Client: The target is an RNA-processing protein from an Altiarchaeales archaeon, possibly just one domain: MQYISIPEERLGVLLKSKREIENKTGTKITVQDTQVSIDGDALNEWIARDIVEAIGSGFEPNIALTLLNENQIFELISIKDFSTSKKDFERRKSRIIGTKGKVIRNLERLTQTKIRVHDKTVGIIGSHEDVHLAKEAILSILSGSKHSTAYRMIEKELKRRELFEF

My starting design is a 76-residue minibinder: MSGKKLTKEELIEFIGMAIQAIKEILEGLGDYLDSAKRSGKEPNKHVVSNYRSSLLHYMKILARLVRDLEEVLAEE

Modelled complex:
Amino acid sequence: MQYISIPEERLGVLLKSKREIENKTGTKITVQDTQVSIDGDALNEWIARDIVEAIGSGFEPNIALTLLNENQIFELISIKDFSTSKKDFERRKSRIIGTKGKVIRNLERLTQTKIRVHDKTVGIIGSHEDVHLAKEAILSILSGSKHSTAYRMIEKELKRRELFEF
Amino acid sequence: MSGKKLTKEELIEFIGMAIQAIKEILEGLGDYLDSAKRSGKEPNKHVVSNYRSSLLHYMKILARLVRDLEEVLAEE
């Protein structure tokens, strides 16, 4: 059995999709306040926990459910881990989002991932290599690197991958 | 993969590759945690999370491949 808490404002989204998640993962999900318990076979509990956590981090259920696919993974980054104050936290969060969400859209396009910023976290869903690349870029930006530095890092890695496809 | 339908022999080969990937992840995680312990430093949560997500990824692949092999064997 596994336990996870999700933000109260995401409980409604979870409850609407709970039965579908249970059916597709073969797990039982119990929600009590903000506490979610997941019971099933060990691997199914891991998958269901990632789906629930992805919903809690701002993903639509249809996107979170793609984690049933063996080629999709989920990573979650705490923005607070990089900040020394509430003001610093808001500044770093703003740098990740960018003007009208442009930074997020650029990262999604470059890495072929889905990215959601909700409350104190950045969630990433996509293929194994793509998610880890997006995570590196996001960690770089949160650590203080320029956006251009993070974009160049992504472009270098994508070019390296093209060479290995021959 | 072409057609995404694998023969028995291909399934066995890919199962072996998935097992090897899992072994490497577990060895890497063990080495990382041992190194952190020797240095007296707390393990970096982002590094640990990378090991976790990579492990789950290959566990899902392995489970799918084993189920597919079970289905092929049941047809014999």
């Amino acid at each position: 059995m596994q336990y996870i808490s999700i933000p109260e404002e995401r409980l409604g989204v979870l409850l609407k999709s709970k039965r579908e998640i249970e059916n597709k993962t073969g797990t039982k999900i119990t929600v009590q306040d903000t506490q979610v318990s997941i019971d099933g076979d060990a691997l199914n509990e891991w998958i269901a926990r990632d789906i629930v956590e992805a919903i809690g981090s701002g993903f639509e259920p249809n996107i979170a459910l793609t984690l049933l696919n063996e080629n999709q993974i989920f990573e979650l980054i705490s923005i607070k881990d990089f900040s020394t104050s509430k003001k610093d936290f808001e500044r770093r969060k703003s740098r990740i989002i960018g003007t009208k969400g442009k930074v997020i859209r650029n990262l999604e396009r470059l890495t072929q991932t889905k990215i959601r910023v909700h409350d104190k976290t950045v969630g990433i869903i996509g293929s194994h290599e793509d998610v880890h690349l997006a995570k590196e870029a996001i960690l770089s930006i949160l650590s203080g690197s320029k956006h251009s530095t993070a974009y160049r890092m992504i472009e270098k890695e994508l070019k390296r991958r093209e060479l290995f496809e021959f | 993969m072409s057609g995404k339908k694998l023969t028995k022999e291909e399934l066995i080969e890919f199962i072996g590759m998935a097992i090897q990937a899992i072994k490497e992840i577990l060895e890497g995680l063990g080495d990382y945690l041992d190194s952190a312990k020797r240095s007296g430093k707390e393990p970096n949560k982002h590094v640990v999370s990378n090991y976790r997500s990579s492990l789950l990824h290959y566990m899902k692949i392995l489970a799918r491949l084993v189920r597919d092999l079970e289905e092929v064997l049941a047809e014999e």

How does it sit?

Consultant: Its second helix lies across the target's strand residues Ile73 to Ser78 and the surrounding helices. At one end, binder Lys45 and His46 meet target Asp81, Phe82 and Leu139. Midway, binder Leu55 and Leu56 rest on target Trp46. At the other end, binder His57, Lys60 and Arg64 engage the target loop around Glu70. All structures and outcomes here are computed predictions, judged at the interface, rather than measurements.

Client: The first step mutates binder asparagine 50 to threonine. Would that bind more weakly or more strongly?

Consultant: More strongly, the predictions say, so it becomes the current lead. Like the asparagine, Thr50 lies against target His132 and hydrogen-bonds to target Lys135. The contacts don't explain the gain, though a less flexible side chain may do the same job more easily.

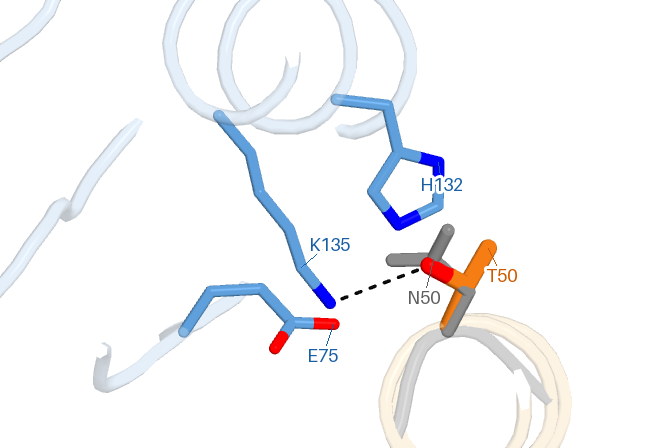
Asparagine 50 to threonine near target Glu75, His132 and Lys135, with the old side chain gray, the new one orange and target residues blue. These views use one predicted model apiece and draw its polar contacts as dashes; only those that persist from model to model count as bonds in the text.

Client: Are lysine 45 to proline and methionine 59 to leucine, together, predicted to improve on the current lead?

Consultant: No, they are a large step backward and are dropped. Lys45 forms a salt bridge with target Asp81, while Met59 only grazes target Leu43. The variant has no reliable predicted placement. Proline removes the charge and can disturb a helix, but this pair alone cannot assign blame.

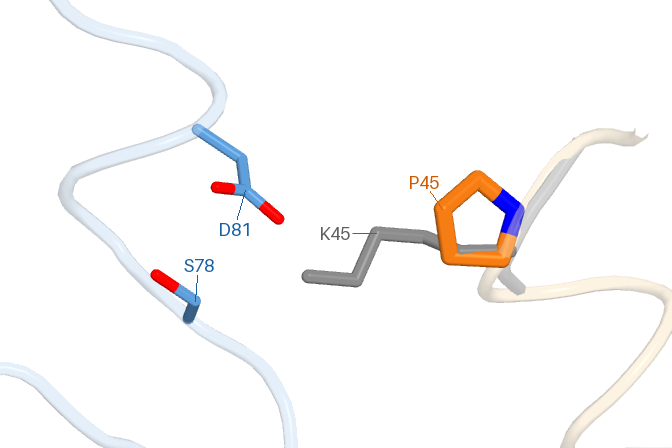
Lysine 45 to proline, overlaid on the earlier design's pose, near target Ser78 and Asp81.

Client: Describe how a variant with lysine 41 to glutamate and histidine 46 to tyrosine binds.

Consultant: It is predicted to bind more tightly and becomes the current lead. Tyr46 keeps the histidine's packing on target Phe82 and Leu139 and its backbone hydrogen bond to Lys135. It adds packing against target Ile77, Asp81 and Lys135, and hydrogen bonds to Asp81 and the Ser78 backbone. Binder Ser49 gains a hydrogen bond to target Lys135, while binder Arg52 loses contact with target Trp46.

A larger ring with a polar tip seems to suit this greasy, polar-edged patch. Loop position 41 has no steady target contact either way, but neither mutation is tested alone.

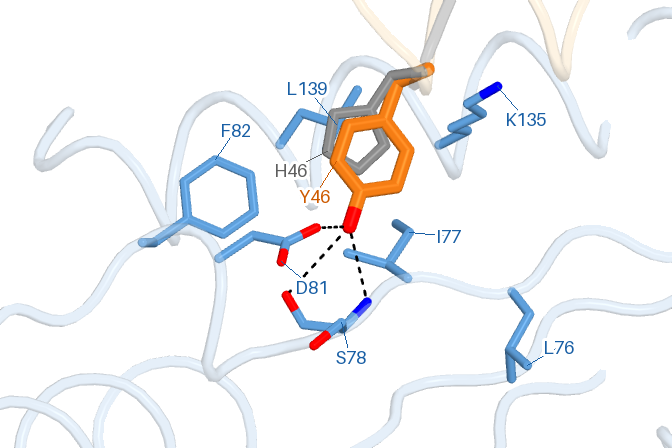
Histidine 46 to tyrosine among target Ile77, Ser78, Asp81, Phe82, Lys135 and Leu139.

Client: Would methionine 59 to leucine by itself be weaker or stronger?

Consultant: Probably neither; the prediction is roughly equal, so Met59 stays. Leucine trades the light touch on target Leu43 for packing on Trp46, without evident benefit. That points to proline as the trouble in the earlier pair.

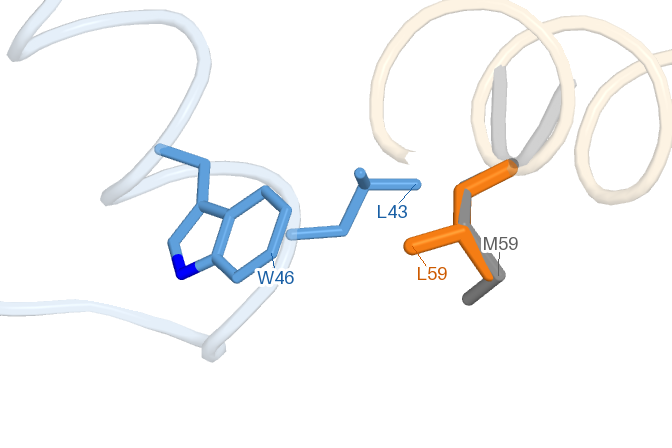
Methionine 59 to leucine beside target Leu43 and Trp46.

Client: Is histidine 57 to threonine an improvement?

Consultant: No, it is predicted to be far worse, and His57 stays. The histidine fits against target Ile73 and His128 and hydrogen-bonds to the Glu70 backbone. With threonine, no dependable binding arrangement emerges, perhaps because it is too short to span that site.

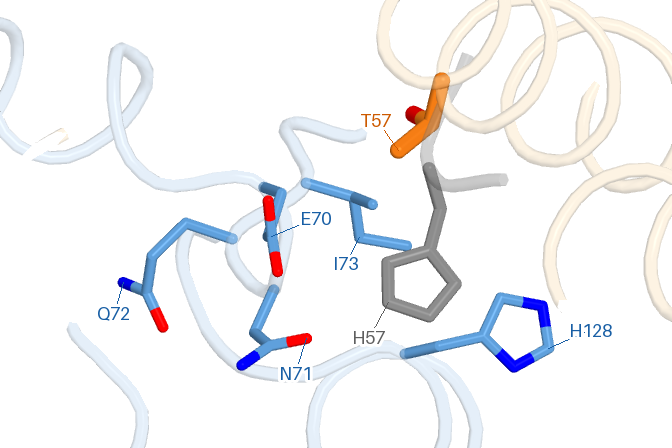
Histidine 57 to threonine near target Glu70, Ile73 and His128.

Client: How does tyrosine 32 to histidine compare?

Consultant: It is expected to bind much like the current lead, which keeps Tyr32. This position lies in the binder's first helix, and neither ring makes steady contact with the target.

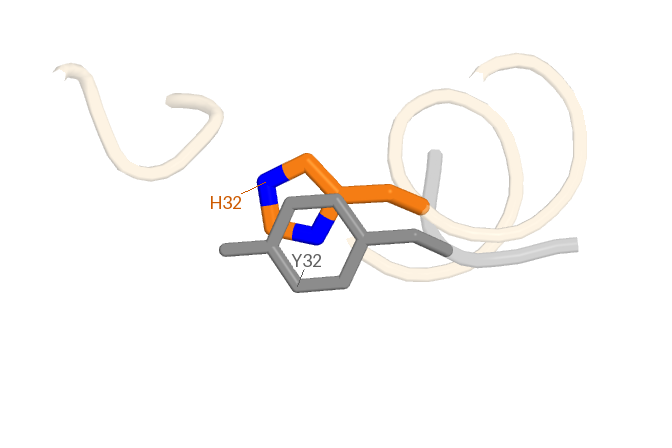
Tyrosine 32 to histidine, with no target residue close enough to draw.

Client: Would arginine 52 to histidine with serine 53 to tyrosine be weaker or stronger?

Consultant: Far weaker, by prediction, so both are dropped. In the current lead, Arg52 forms a salt bridge with target Glu75, and Ser53 nestles against that glutamate, hydrogen-bonding to it and to target His132. The variant cannot be placed with confidence. Histidine lacks arginine's reach and dependable charge, and tyrosine may crowd the serine's space; either could be responsible.

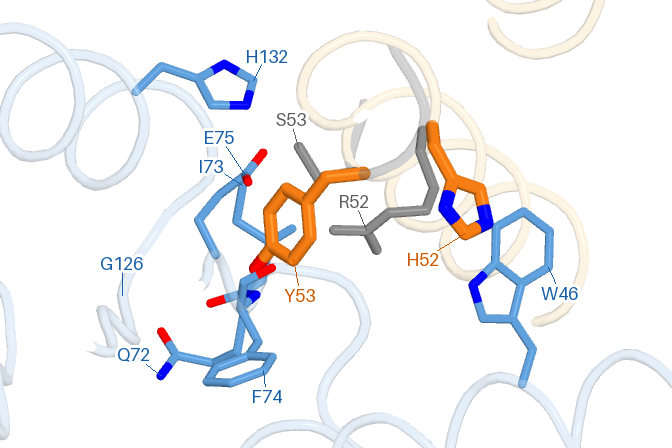
Arginine 52 to histidine and serine 53 to tyrosine, overlaid on the earlier design's pose, near target Trp46, Phe74, Glu75 and His132.

Client: Does tyrosine 58 to valine improve on the current lead?

Consultant: Yes, it is a predicted improvement and becomes the current lead. Tyr58, on the binding helix, only brushes target His128, and valine makes no steady target contact. No new interaction explains the gain; removing a bulky ring at the rim may let the helix settle.

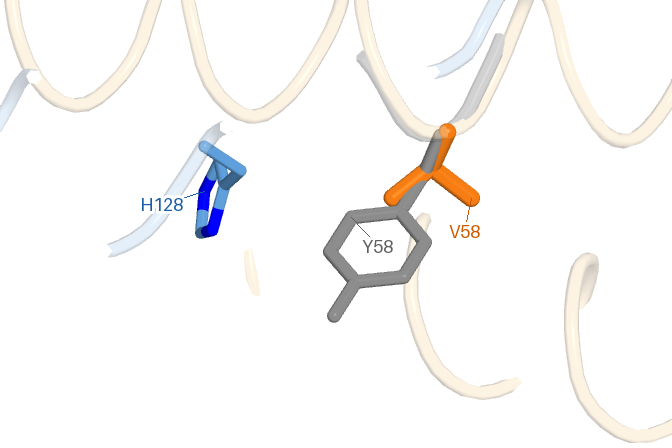
Tyrosine 58 to valine near target His128.

Client: Describe the binding with tyrosine 32 to histidine plus isoleucine 61 to lysine.

Consultant: It is modelled as weaker, and neither mutation is kept. Position 32 still has no steady target contact. Lys61 packs on target Glu70, as isoleucine does, and adds a hydrogen bond to Asn71. An exposed bond from a flexible lysine may be worth little, but His32 could also contribute to the loss.

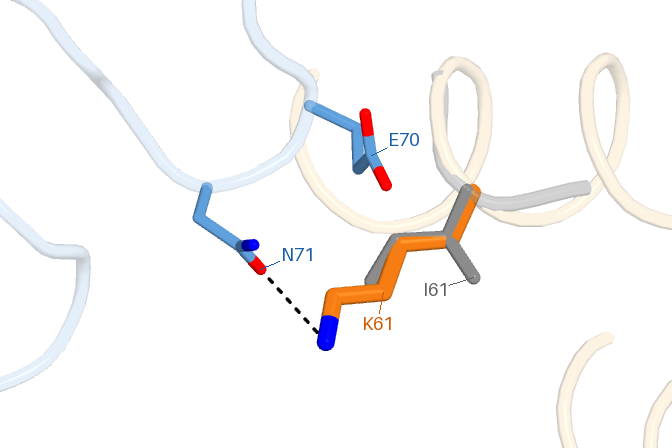
Isoleucine 61 to lysine beside target Glu70 and Asn71.

Client: Would histidine 57 to glutamine be weaker or stronger?

Consultant: Weaker, the models suggest, so His57 stays. Glutamine preserves the hydrogen bond to the target's Glu70 backbone and the packing on Ile73 and His128, but binder Ser53 loses its hydrogen bond to target His132. Taken with threonine's larger loss, this suggests that both reach and a rigid ring matter here.

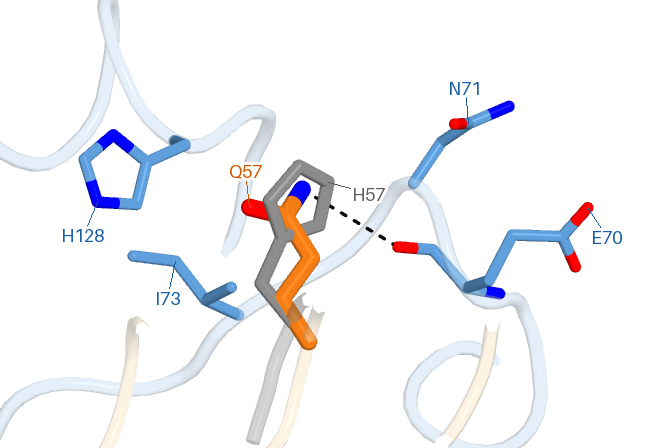
Histidine 57 to glutamine near target Glu70, Asn71, Ile73 and His128.

Client: With Val58 in place, is methionine 59 to leucine an improvement?

Consultant: No, it is predicted to be roughly equal and is not adopted. Leucine again reaches target Trp46 instead of skimming Leu43. Binder Leu55 and Leu56 already cover that tryptophan, which may leave little to gain.

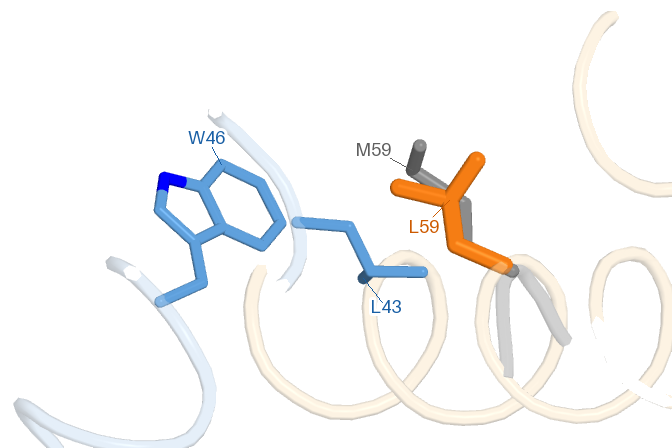
Methionine 59 to leucine near target Leu43 and Trp46.

Client: How does valine 72 to alanine compare?

Consultant: Computed binding is about the same, so Val72 stays. Neither side chain steadily contacts the target from this far end of the second helix. Binder Ser54 picks up packing on target His128, to no clear advantage.

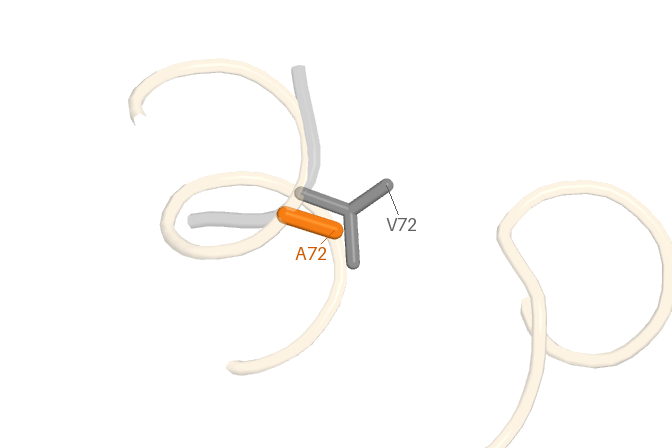
Valine 72 to alanine, with no target residue close enough to draw.

Client: Would serine 39 to alanine be weaker or stronger?

Consultant: Probably neither; the predictions are about level, and Ser39 stays. Alanine generally favors helices, but this first-helix position has no steady target contact with either residue.

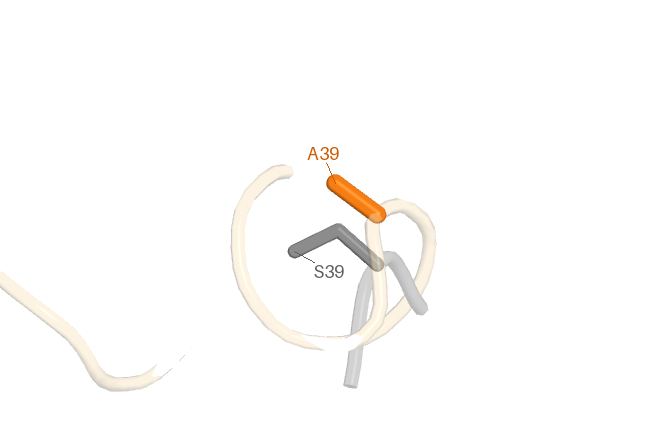
Serine 39 to alanine, with no target residue close enough to draw.

Client: Is aspartate 68 to glutamate an improvement?

Consultant: No, it is a predicted step backward and is dropped. The second helix gains a longer side chain with the same charge, and neither version steadily touches the target. The contacts leave this loss unexplained.

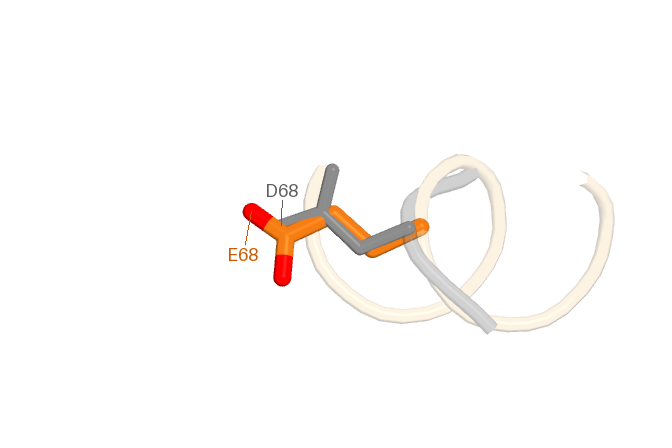
Aspartate 68 to glutamate, with no target residue close enough to draw.

Client: Describe how the lysine 60 to threonine variant binds.

Consultant: Far more weakly, according to the prediction, so Lys60 stays. The lysine runs along target Ile47 and Glu70 and hydrogen-bonds to the backbone of Leu67, Asn69 and Gln72. Threonine retains only the Glu70 packing. It probably cannot reach the backbone oxygens that cradle lysine's positive tip.

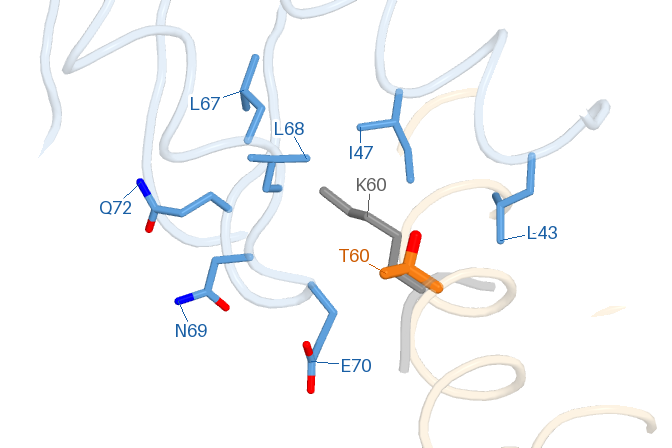
Lysine 60 to threonine among target Ile47, Leu67, Asn69, Glu70 and Gln72.

Client: Would tyrosine 32 to histidine with methionine 59 to leucine be weaker or stronger?

Consultant: Weaker, the prediction says, so neither is carried forward. Leu59 again lies on target Trp46 in place of methionine's faint Leu43 contact, and position 32 has no steady target partner. Each looks neutral alone, although His32 is tested singly only before Val58 arrives. The contacts don't account for the decline.

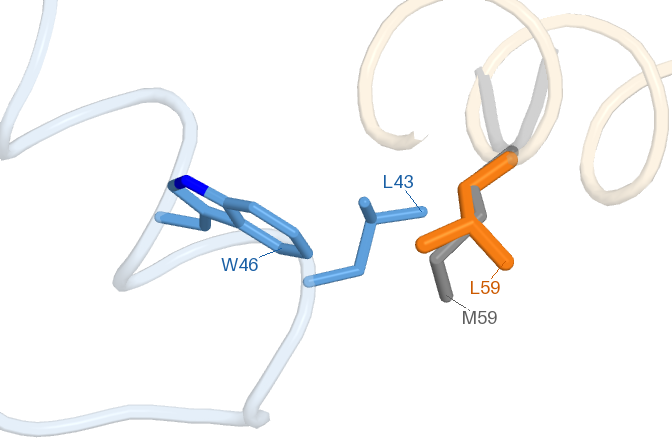
Methionine 59 to leucine next to target Leu43 and Trp46.

Client: Which design comes out best overall?

Consultant: The one combining lysine 41 to glutamate, histidine 46 to tyrosine, asparagine 50 to threonine and tyrosine 58 to valine. It is predicted to bind far better than the start, with a confidently modelled interface: MSGKKLTKEELIEFIGMAIQAIKEILEGLGDYLDSAKRSGEEPNKYVVSTYRSSLLHVMKILARLVRDLEEVLAEE

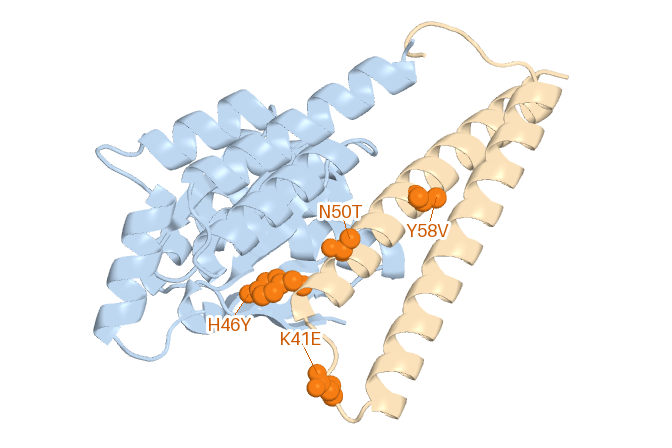
The final complex, with the target pale blue, the binder pale orange and side chains that differ from the start as orange spheres.

Client: What does this target want from a binder?

Consultant: The predictions favor an unbroken helix carrying a long, positive lysine at 60 for the target's loop backbone and a histidine ring at 57 between target Ile73 and His128. They favor threonine at 50 and a compact valine at 58. Tyrosine at 46, introduced alongside Glu41, appears well suited to the target's Phe82 and Leu139 patch.

The best model also keeps small polar serines at 49, 53 and 54, leucines at 55 and 56 on target Trp46, and Ile61 against target Glu70. Binder Lys45, Arg52 and Arg64 pair with target Asp81, Asp50 and Glu70, respectively, though Arg52's partner varies between models. These residues are not tested singly.

The predictions argue against shortening 57 or 60, proline at 45, and histidine at 52 combined with tyrosine at 53. They also caution against glutamine at 57, glutamate at 68, and histidine at 32 paired with Lys61 or Leu59. An added contact does not always improve predicted binding.